Fitting a minibinder to an archaeal DUF424 protein

A phenylalanine on a loop near the target's C terminus lies at one end of a broad, largely hydrophobic site, with side chains from two binder helices gathered around it. The target is an archaeal DUF424 domain-containing protein, and the binder is a helical minibinder of 94 residues.

Target sequence: MWSEVTYKGQVRLADMYYSRSIQYQGSLMINICDAELIGSRIREGNLEVEISKDYFHERIGEEDAIALLRSCSIANLVGKRIVAKALEMRLASPHSVRYINGVPFLMLFKFVHTY

Starting binder: EDAFEAFKSFVNKQWLELFLENFLEEVEQMEEDLENDEDYEEFKELFKKVTNLSSSSKFGNSSDSEIQELFEKFIKLYKLIRKMRKKKEKKKKQ

A model of the two together, with the target as the first chain:
């Protein structure tokens, strides 16, 4: 009966991500993936990438993901939503995005901080 | 703690190639200002080493020390680009 709850557009996987943060030699390194990708294996030809909770451990909301994108030095981003966010923030060129079986991957290195 | 494990999740050969392309694009934007620059010369040498190392590591699973060495050089490339950016920024302030 109440499939209309999903119709109301409340907080769903669309606003959620998984992340892991690593501090290395004064640089903040992060992994972020769209939440719906966790546990999946993305395969194309001989290439296979597993989106493991070992590397994308903590569930976070969109506000936290944006904060990490602003503060990170190095990021490994997987998924349509987080990659689109990074491009909207002009953290990388669309040409830097790699697609594996339709899933966008973006390895981000910041060389000059915004602001 | 598990910095090595975190590096292994970062250092995927396919992702490494994307990172190297990004680094090269950044440096190319500065090439005109980098003639005879020490950091630019160091970047070129190190970039060559990282490219060769990443290619050779594909022929048999790399040892943990080889993966760590690769990642350490990768971070050095990043830091060199930052130094060159700072130099370019100072030139603009003249």
């Amino acid at each position: 009966m109440w499939s209309e709850v999903t119709y109301k557009g409340q907080v769903r996987l669309a606003d959620m991500y998984y992340s892991r943060s690593i501090q290395y030699q004064g640089s903040l390194m992060i992994n972020i993936c769209d939440a719906e990708l966790i546990g999946s294996r993305i395969r194309e030809g001989n290439l296979e990438v597993e989106i493991s909770k070992d590397y994308f451990h903590e569930r976070i909301g969109e506000e936290d993901a944006i904060a990490l994108l602003r503060s990170c030095s190095i990021a490994n981003l997987v998924g349509k939503r987080i990659v689109a966010k990074a491009l909207e923030m002009r953290l990388a060129s669309p040409h830097s995005v790699r697609y594996i079986n339709g899933v966008p991957f973006l390895m981000l290195f910041k060389f000059v901080h915004t602001y | 703690e598990d910095a090595f494990e975190a590096f292994k999740s970062f250092v995927n050969k396919q992702w490494l190639e994307l990172f190297l392309e990004n680094f090269l694009e950044e440096v190319e934007q500065m090439e005109e200002d980098l003639e005879n620059d020490e950091d630019y010369e160091e970047f070129k040498e190190l970039f060559k080493k990282v490219t060769n190392l990443s290619s050779s590591s594909k022929f048999g699973n790399s040892s943990d020390s080889e993966i760590q060495e690769l990642f350490e050089k990768f971070i050095k490339l990043y830091k060199l680009i930052r130094k060159m950016r700072k130099k370019k920024e100072k030139k603009k302030k003249q």

Every structure and effect described here comes from computational prediction, and none has been measured. Each variant is made from the best design so far, the incumbent, and compared with it. Substitutions are always in the binder.

How would Glu5 to Asp and Ile75 to Val change the binder's engagement with the target? Predicted engagement is about the same, so the starting design stays. Glu5, in helix 1, has no steady partner, while Ile75, in helix 4, rests on the target's Tyr24. Both replacements keep their chemistry and lose a carbon, but the variant cannot be placed reliably, so its contacts are unknown.

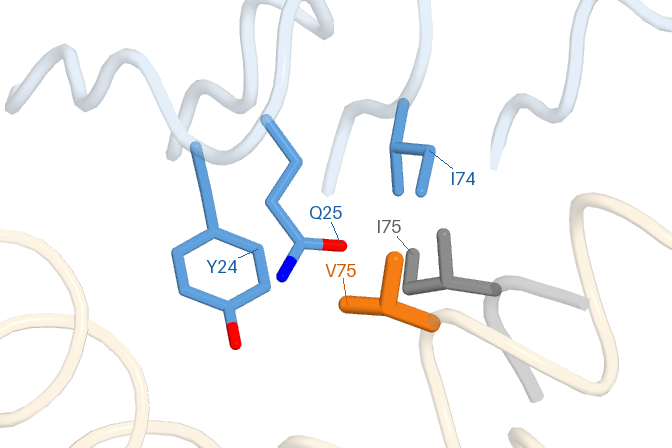
Ile75 to Val near the target's Tyr24, Gln25 and Ile74, with the old side chain gray, the new one orange and target residues blue. Throughout, dashed lines are the polar contacts of just the one model drawn; some don't hold up in repeat predictions, and the text doesn't count them.

Does a variant with Phe10 to Tyr and Phe19 to Gln gain or lose affinity? It is predicted to lose affinity. Phe10, in helix 1, lies against the target's Met29, Ile30, Asn31 and Ile74, and Phe19, in helix 2, covers the target's Met107 and Phe109. No dependable pose emerges. A polar amide plausibly suits that greasy second patch poorly, though the two effects cannot be separated.

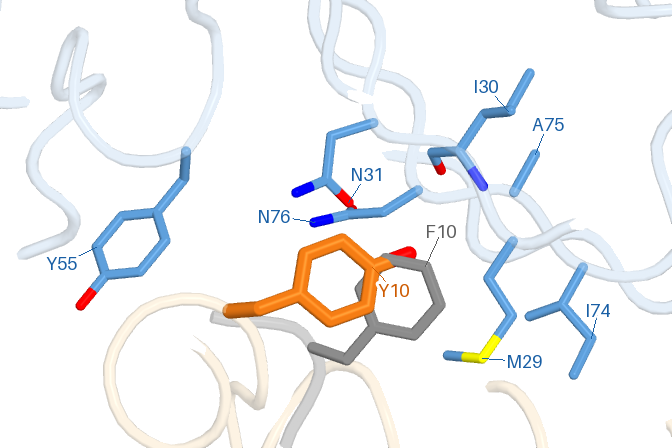
Phe10 to Tyr near the target's Met29, Ile30 and Asn31, with the variant laid onto the earlier pose.

Where should Phe23 to Pro with Phe74 to Trp rank against the incumbent? Below it in predicted binding. Phe23, in helix 2, meets the target's Phe109 and Phe111, and Phe74, in helix 4, also leans on Phe109. The new arrangement is uncertain, but proline removes a ring and tends to break helices, while tryptophan may crowd the cluster.

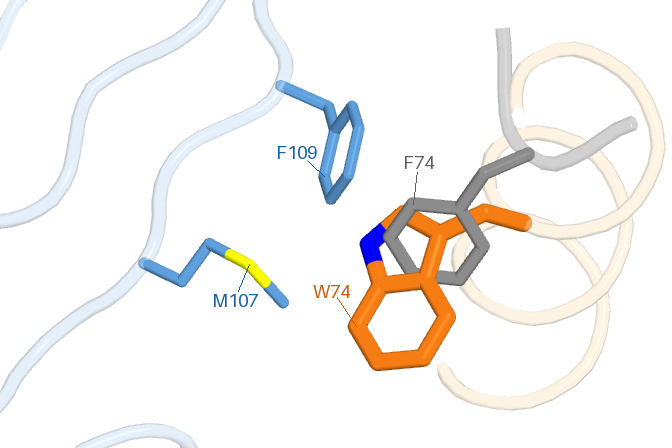
Phe74 to Trp beside the target's Met107 and Phe109.

Does a variant carrying Phe10 to Tyr and Asn22 to Phe bind less well? No, it is modelled to bind about as well, and is not carried forward. Tyr10 keeps most of the old contacts, reaches the target's Ile22 and hydrogen bonds through its backbone to the target's Asn31. In helix 2, Asn22 only grazes the target, whereas Phe22 settles on its Arg98, Phe105, Leu106 and Met107. Losses may offset these gains: binder Leu18 leaves Arg98, and binder Tyr78 drops its hydrogen bond to the target's Lys110 backbone.

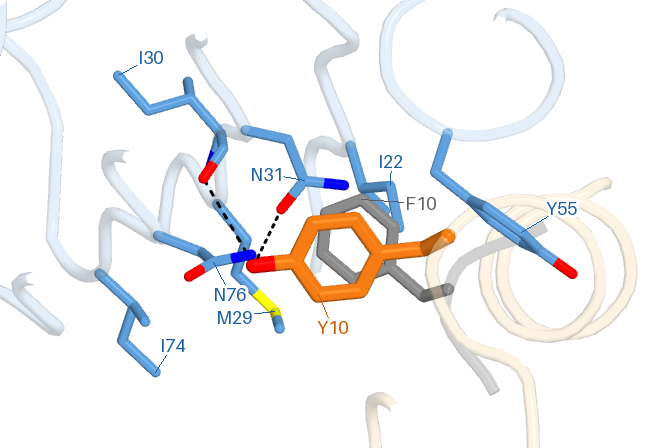
Phe10 to Tyr near the target's Ile22, Met29 and Asn31, with the old binder laid onto the new pose.

Is binding lost with Phe71 to Val and Glu72 to Pro? No, predicted binding is preserved, and the incumbent stands. In helix 4, Phe71 sits on the target's Met29, while the smaller valine just brushes the target's Tyr24. Position 72 skims Tyr24 before and after. This edge of the interface seems forgiving.

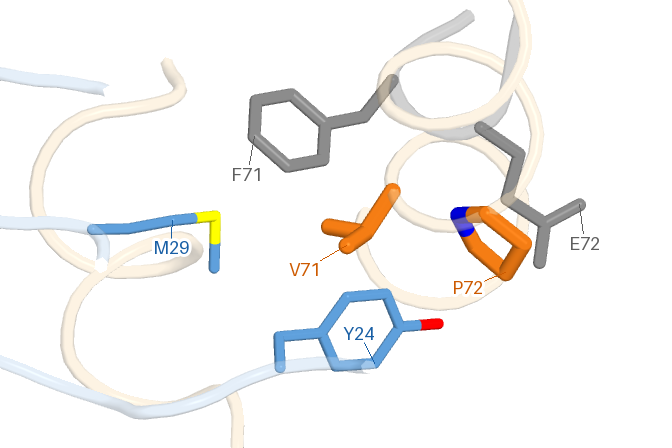
Phe71 to Val and Glu72 to Pro near the target's Tyr24 and Met29.

Could Gln14 to Val and Phe23 to Tyr weaken the interaction? Yes, the prediction is weaker binding. Gln14, in helix 2, touches the target's Leu47, and Phe23 meets the target's Phe109 and Phe111. The variant's placement is unresolved. Valine is shorter and less suited to helices, and tyrosine brings a hydroxyl to a nonpolar cluster, so either could be responsible.

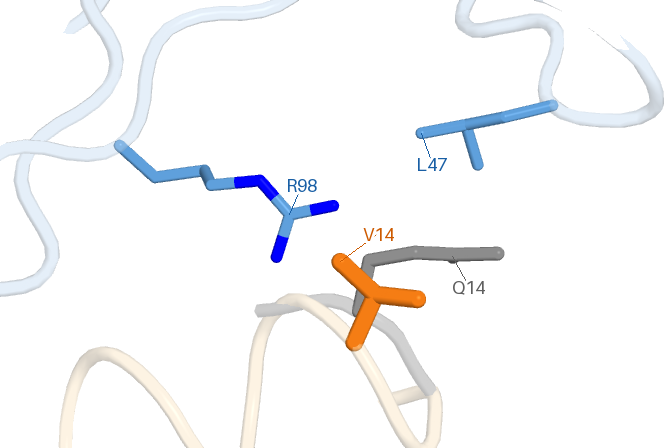
Gln14 to Val near the target's Leu47 and Arg98, with the variant laid onto the earlier pose.

How would Phe7 to Tyr and Phe23 to Trp affect engagement? They are expected to weaken it, again without a trustworthy pose. Phe7, in helix 1, has no regular target contact, which makes position 23 the likelier cause. Proline, tyrosine and tryptophan there all appear in poorer variants, suggesting that phenylalanine fits especially well, although none is tested alone.

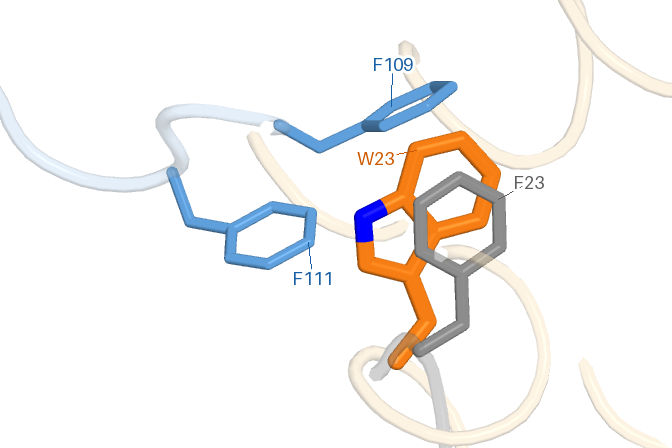
Phe23 to Trp beside the target's Phe109 and Phe111, with the variant laid onto the earlier pose.

Do Phe10 to Leu and Tyr78 to Arg raise or lower affinity? They lower predicted affinity. Tyr78, in helix 4, nestles against the target's Ser73, Phe109 and Phe111 and hydrogen bonds to its Lys110 backbone. Arginine would bring a charge among those rings, and leucine offers the target's Met29 patch less surface than Phe10. With no reliable pose, both explanations are tentative.

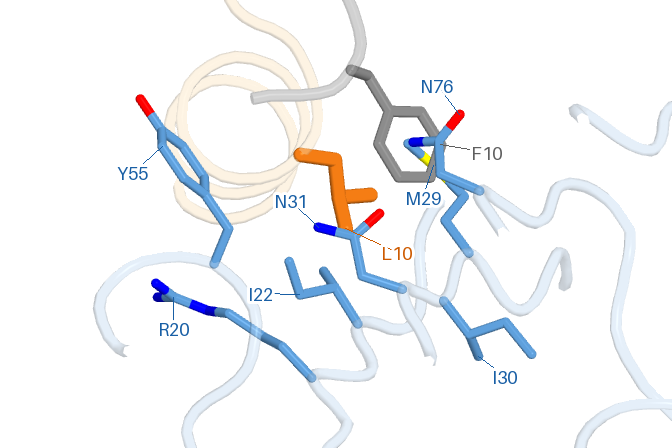
Phe10 to Leu near the target's Met29, Ile30 and Asn31.

How should Phe19 to Leu with Ser57 to Ala be ranked? Above the incumbent in predicted binding, so both substitutions are carried forward. Leu19 covers the target's Met107 and Phe109 as Phe19 does, and position 57, in helix 3, has no lasting target contact in either form. The binder shifts, however. Its Asp2 forms a salt bridge with the target's Arg20, its Ala3 reaches the target's Met29, and its Phe10 moves to the target's Val49, Phe56 and Val78. A smaller hydrophobe at 19 may allow this reseating, or alanine may steady helix 3.

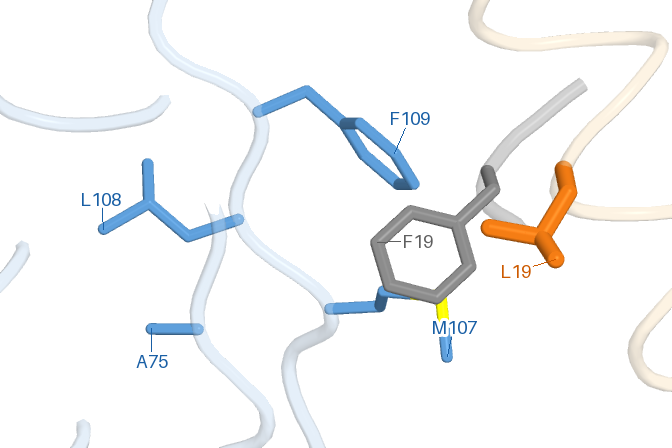
Phe19 to Leu beside the target's Met107 and Phe109.

Does adding Phe10 to Tyr and Val11 to Met make the binder hold less well? No, it is predicted to bind far better, and becomes the incumbent. The pose shifts again. Tyr10 lies on the target's Ile22, Met29, Ile30 and Asn31, hydrogen bonding to the Ile30 backbone, to Asn76 and, through its own backbone, to Asn31. A ring with a hydroxyl seems well matched to this partly polar pocket. In the following loop, Val11 grazes the target's Met107, and Met11 grazes its Tyr55 and Asn76 instead.

The binder's Asp2 salt bridge goes, but its Ala6, Ser9 and Asn12 pick up the target's Tyr24, Arg20 and Tyr55, respectively. Tyr10 brings no gain in its earlier pairings, so any benefit probably depends on Met11 or the inherited substitutions.

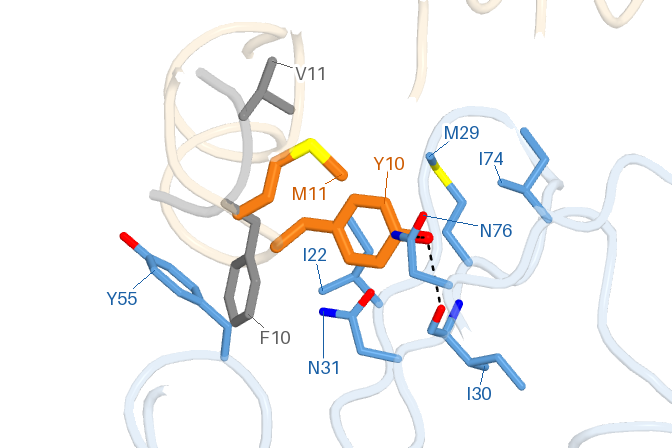
Phe10 to Tyr and Val11 to Met near the target's Ile30, Asn31 and Asn76, with the old binder laid onto the new pose.

Is binding lost with Asn12 to Pro and Trp15 to Ile? Yes, predicted binding falls sharply. Pro12 still touches the target's Tyr55. Trp15, in helix 2, fills a pocket lined by the target's Val49, Ile51, Phe56, Asn76, Val78, Phe105 and Met107, and hydrogen bonds to its Glu50 backbone. Isoleucine reaches only Val49, Phe56 and Asn76 and has no side-chain donor, which probably explains much of the drop.

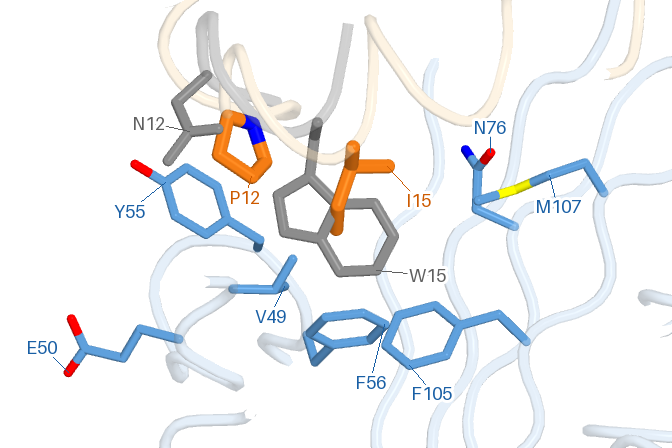
Trp15 to Ile and Asn12 to Pro near the target's Val49, Glu50, Tyr55 and Phe56.

Could Phe7 to Pro and Asn12 to Pro weaken the interaction? Yes, in the model they do. Position 7 still lacks a steady partner and position 12 stays on the target's Tyr55. Binder Tyr10 gains a hydrogen bond to the target's Asn31, but binder Trp15 loses its bond to the target's Glu50. The prolines may distort the backbone that positions the tryptophan.

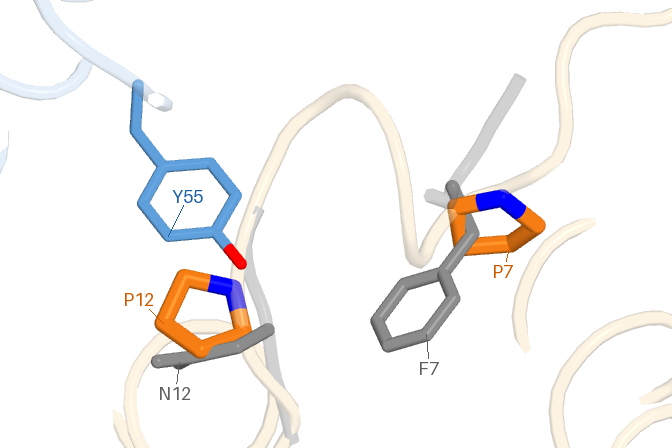
Asn12 to Pro and Phe7 to Pro, shown with the target's Tyr55.

What would Trp15 to Ile and Glu72 to Asp do to engagement? They are predicted to weaken it. Asp72 turns a glancing contact with the target's Tyr24 into a hydrogen bond, but Ile15 retains only the target's Val49, and binder Tyr78 slips off the target's Phe109. This decline comes without Pro12, strengthening the case that the pocket needs tryptophan.

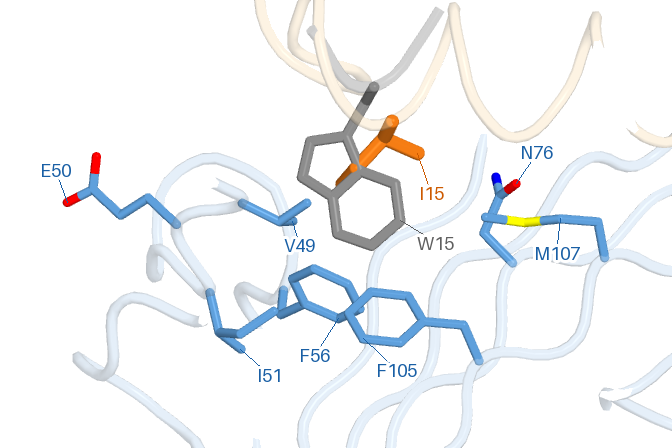
Trp15 to Ile near the target's Val49, Glu50, Phe56 and Phe105.

Does a variant with Glu1 to Asn and Ser9 to Asn gain or lose affinity? Neither; computed affinity is about level, and the incumbent remains. At the binder's tip, Glu1 touches the target's Tyr24 and hydrogen bonds to its Gln25 backbone, while Asn1 barely reaches Tyr24. Binder Arg82 also loses a hydrogen bond to the target's Ser73, apparently at little cost. Position 9 bonds to the target's Arg20 through its backbone, which asparagine does too.

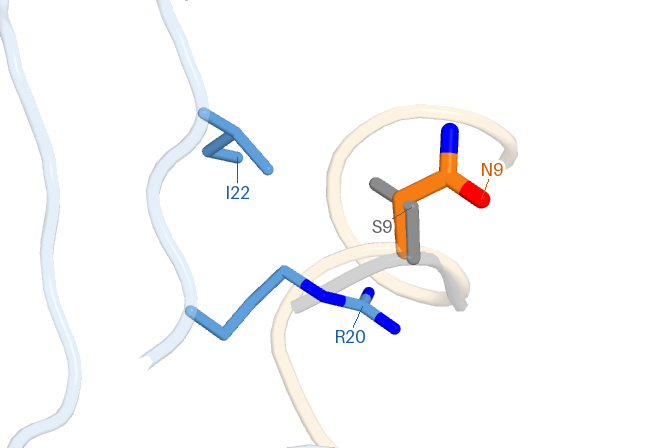
Ser9 to Asn near the target's Arg20 and Ile22.

Where does Leu19 to Val with Glu26 to Gln rank? Level with the incumbent in predicted binding, so neither is kept. Val19 still covers the target's Met107 and Phe109, suggesting that a modest hydrophobe is enough. Further along helix 2, neutral Gln26 rests on Phe109, which Glu26 only skims, while binder Trp15 and Phe74 lose touch with the target's Asn76 and Ile74, respectively.

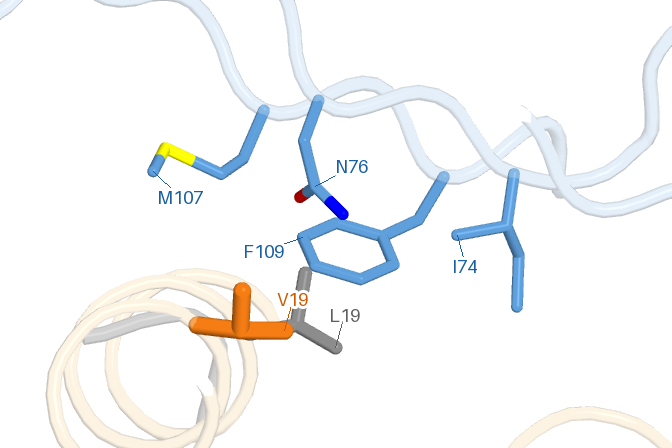
Leu19 to Val beside the target's Met107 and Phe109.

Does a variant with Asn12 to Pro and Tyr78 to Phe bind less well? Yes, it is predicted to. Phe78 keeps the ring's packing but cannot hydrogen bond to the target's Ser73 and Lys110 backbones, and binder Arg82 switches its bond from Ser73 to Lys110. Pro12 remains on the target's Tyr55, and binder Trp15 again loses its bond to the target's Glu50. Since every Pro12 variant fares worse, the missing hydroxyl cannot be blamed alone.

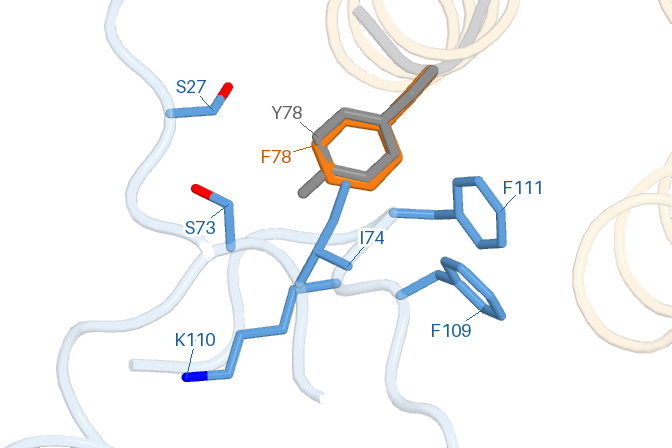
Tyr78 to Phe near the target's Ser73, Phe109, Lys110 and Phe111.

The best design overall carries Phe10 to Tyr, Val11 to Met, Phe19 to Leu and Ser57 to Ala. It is predicted to bind far better than the start, with a confidently modelled interface.

Final binder: EDAFEAFKSYMNKQWLELLLENFLEEVEQMEEDLENDEDYEEFKELFKKVTNLSSSAKFGNSSDSEIQELFEKFIKLYKLIRKMRKKKEKKKKQ

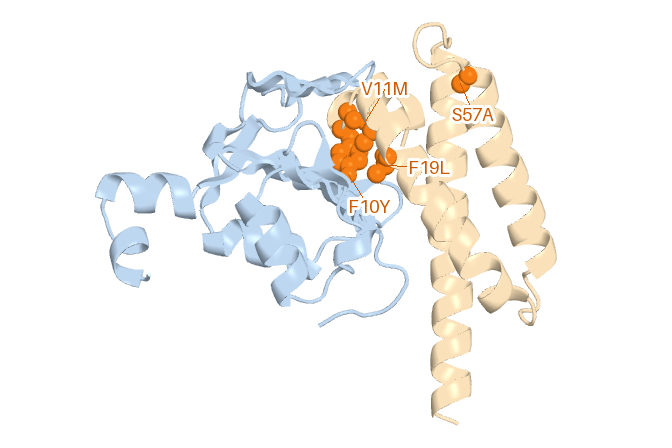
The final complex, with the target pale blue, the binder pale orange and side chains that differ from the start as orange spheres.

For this target, the predictions favor aromatic anchors that also make hydrogen bonds. Binder Trp15 fills the pocket around the target's Val49, Phe56 and Phe105. Binder Tyr10, in the company of Met11 and Leu19, suits the target's Ile30, Asn31 and Asn76, and binder Tyr78 joins its Ser73 and Lys110 backbones. The target's Met107 and Phe109 are well served by a modest aliphatic side chain at binder position 19, and its Phe109 and Phe111 by phenylalanine at 23. Binder positions 1, 9, 26, 71 and 72 look more tolerant.

With the caveat that every substitution is tried in a pair, the predictions argue against shrinking Trp15, replacing Phe23 or Tyr78, putting a polar residue at 19, or placing proline at 12.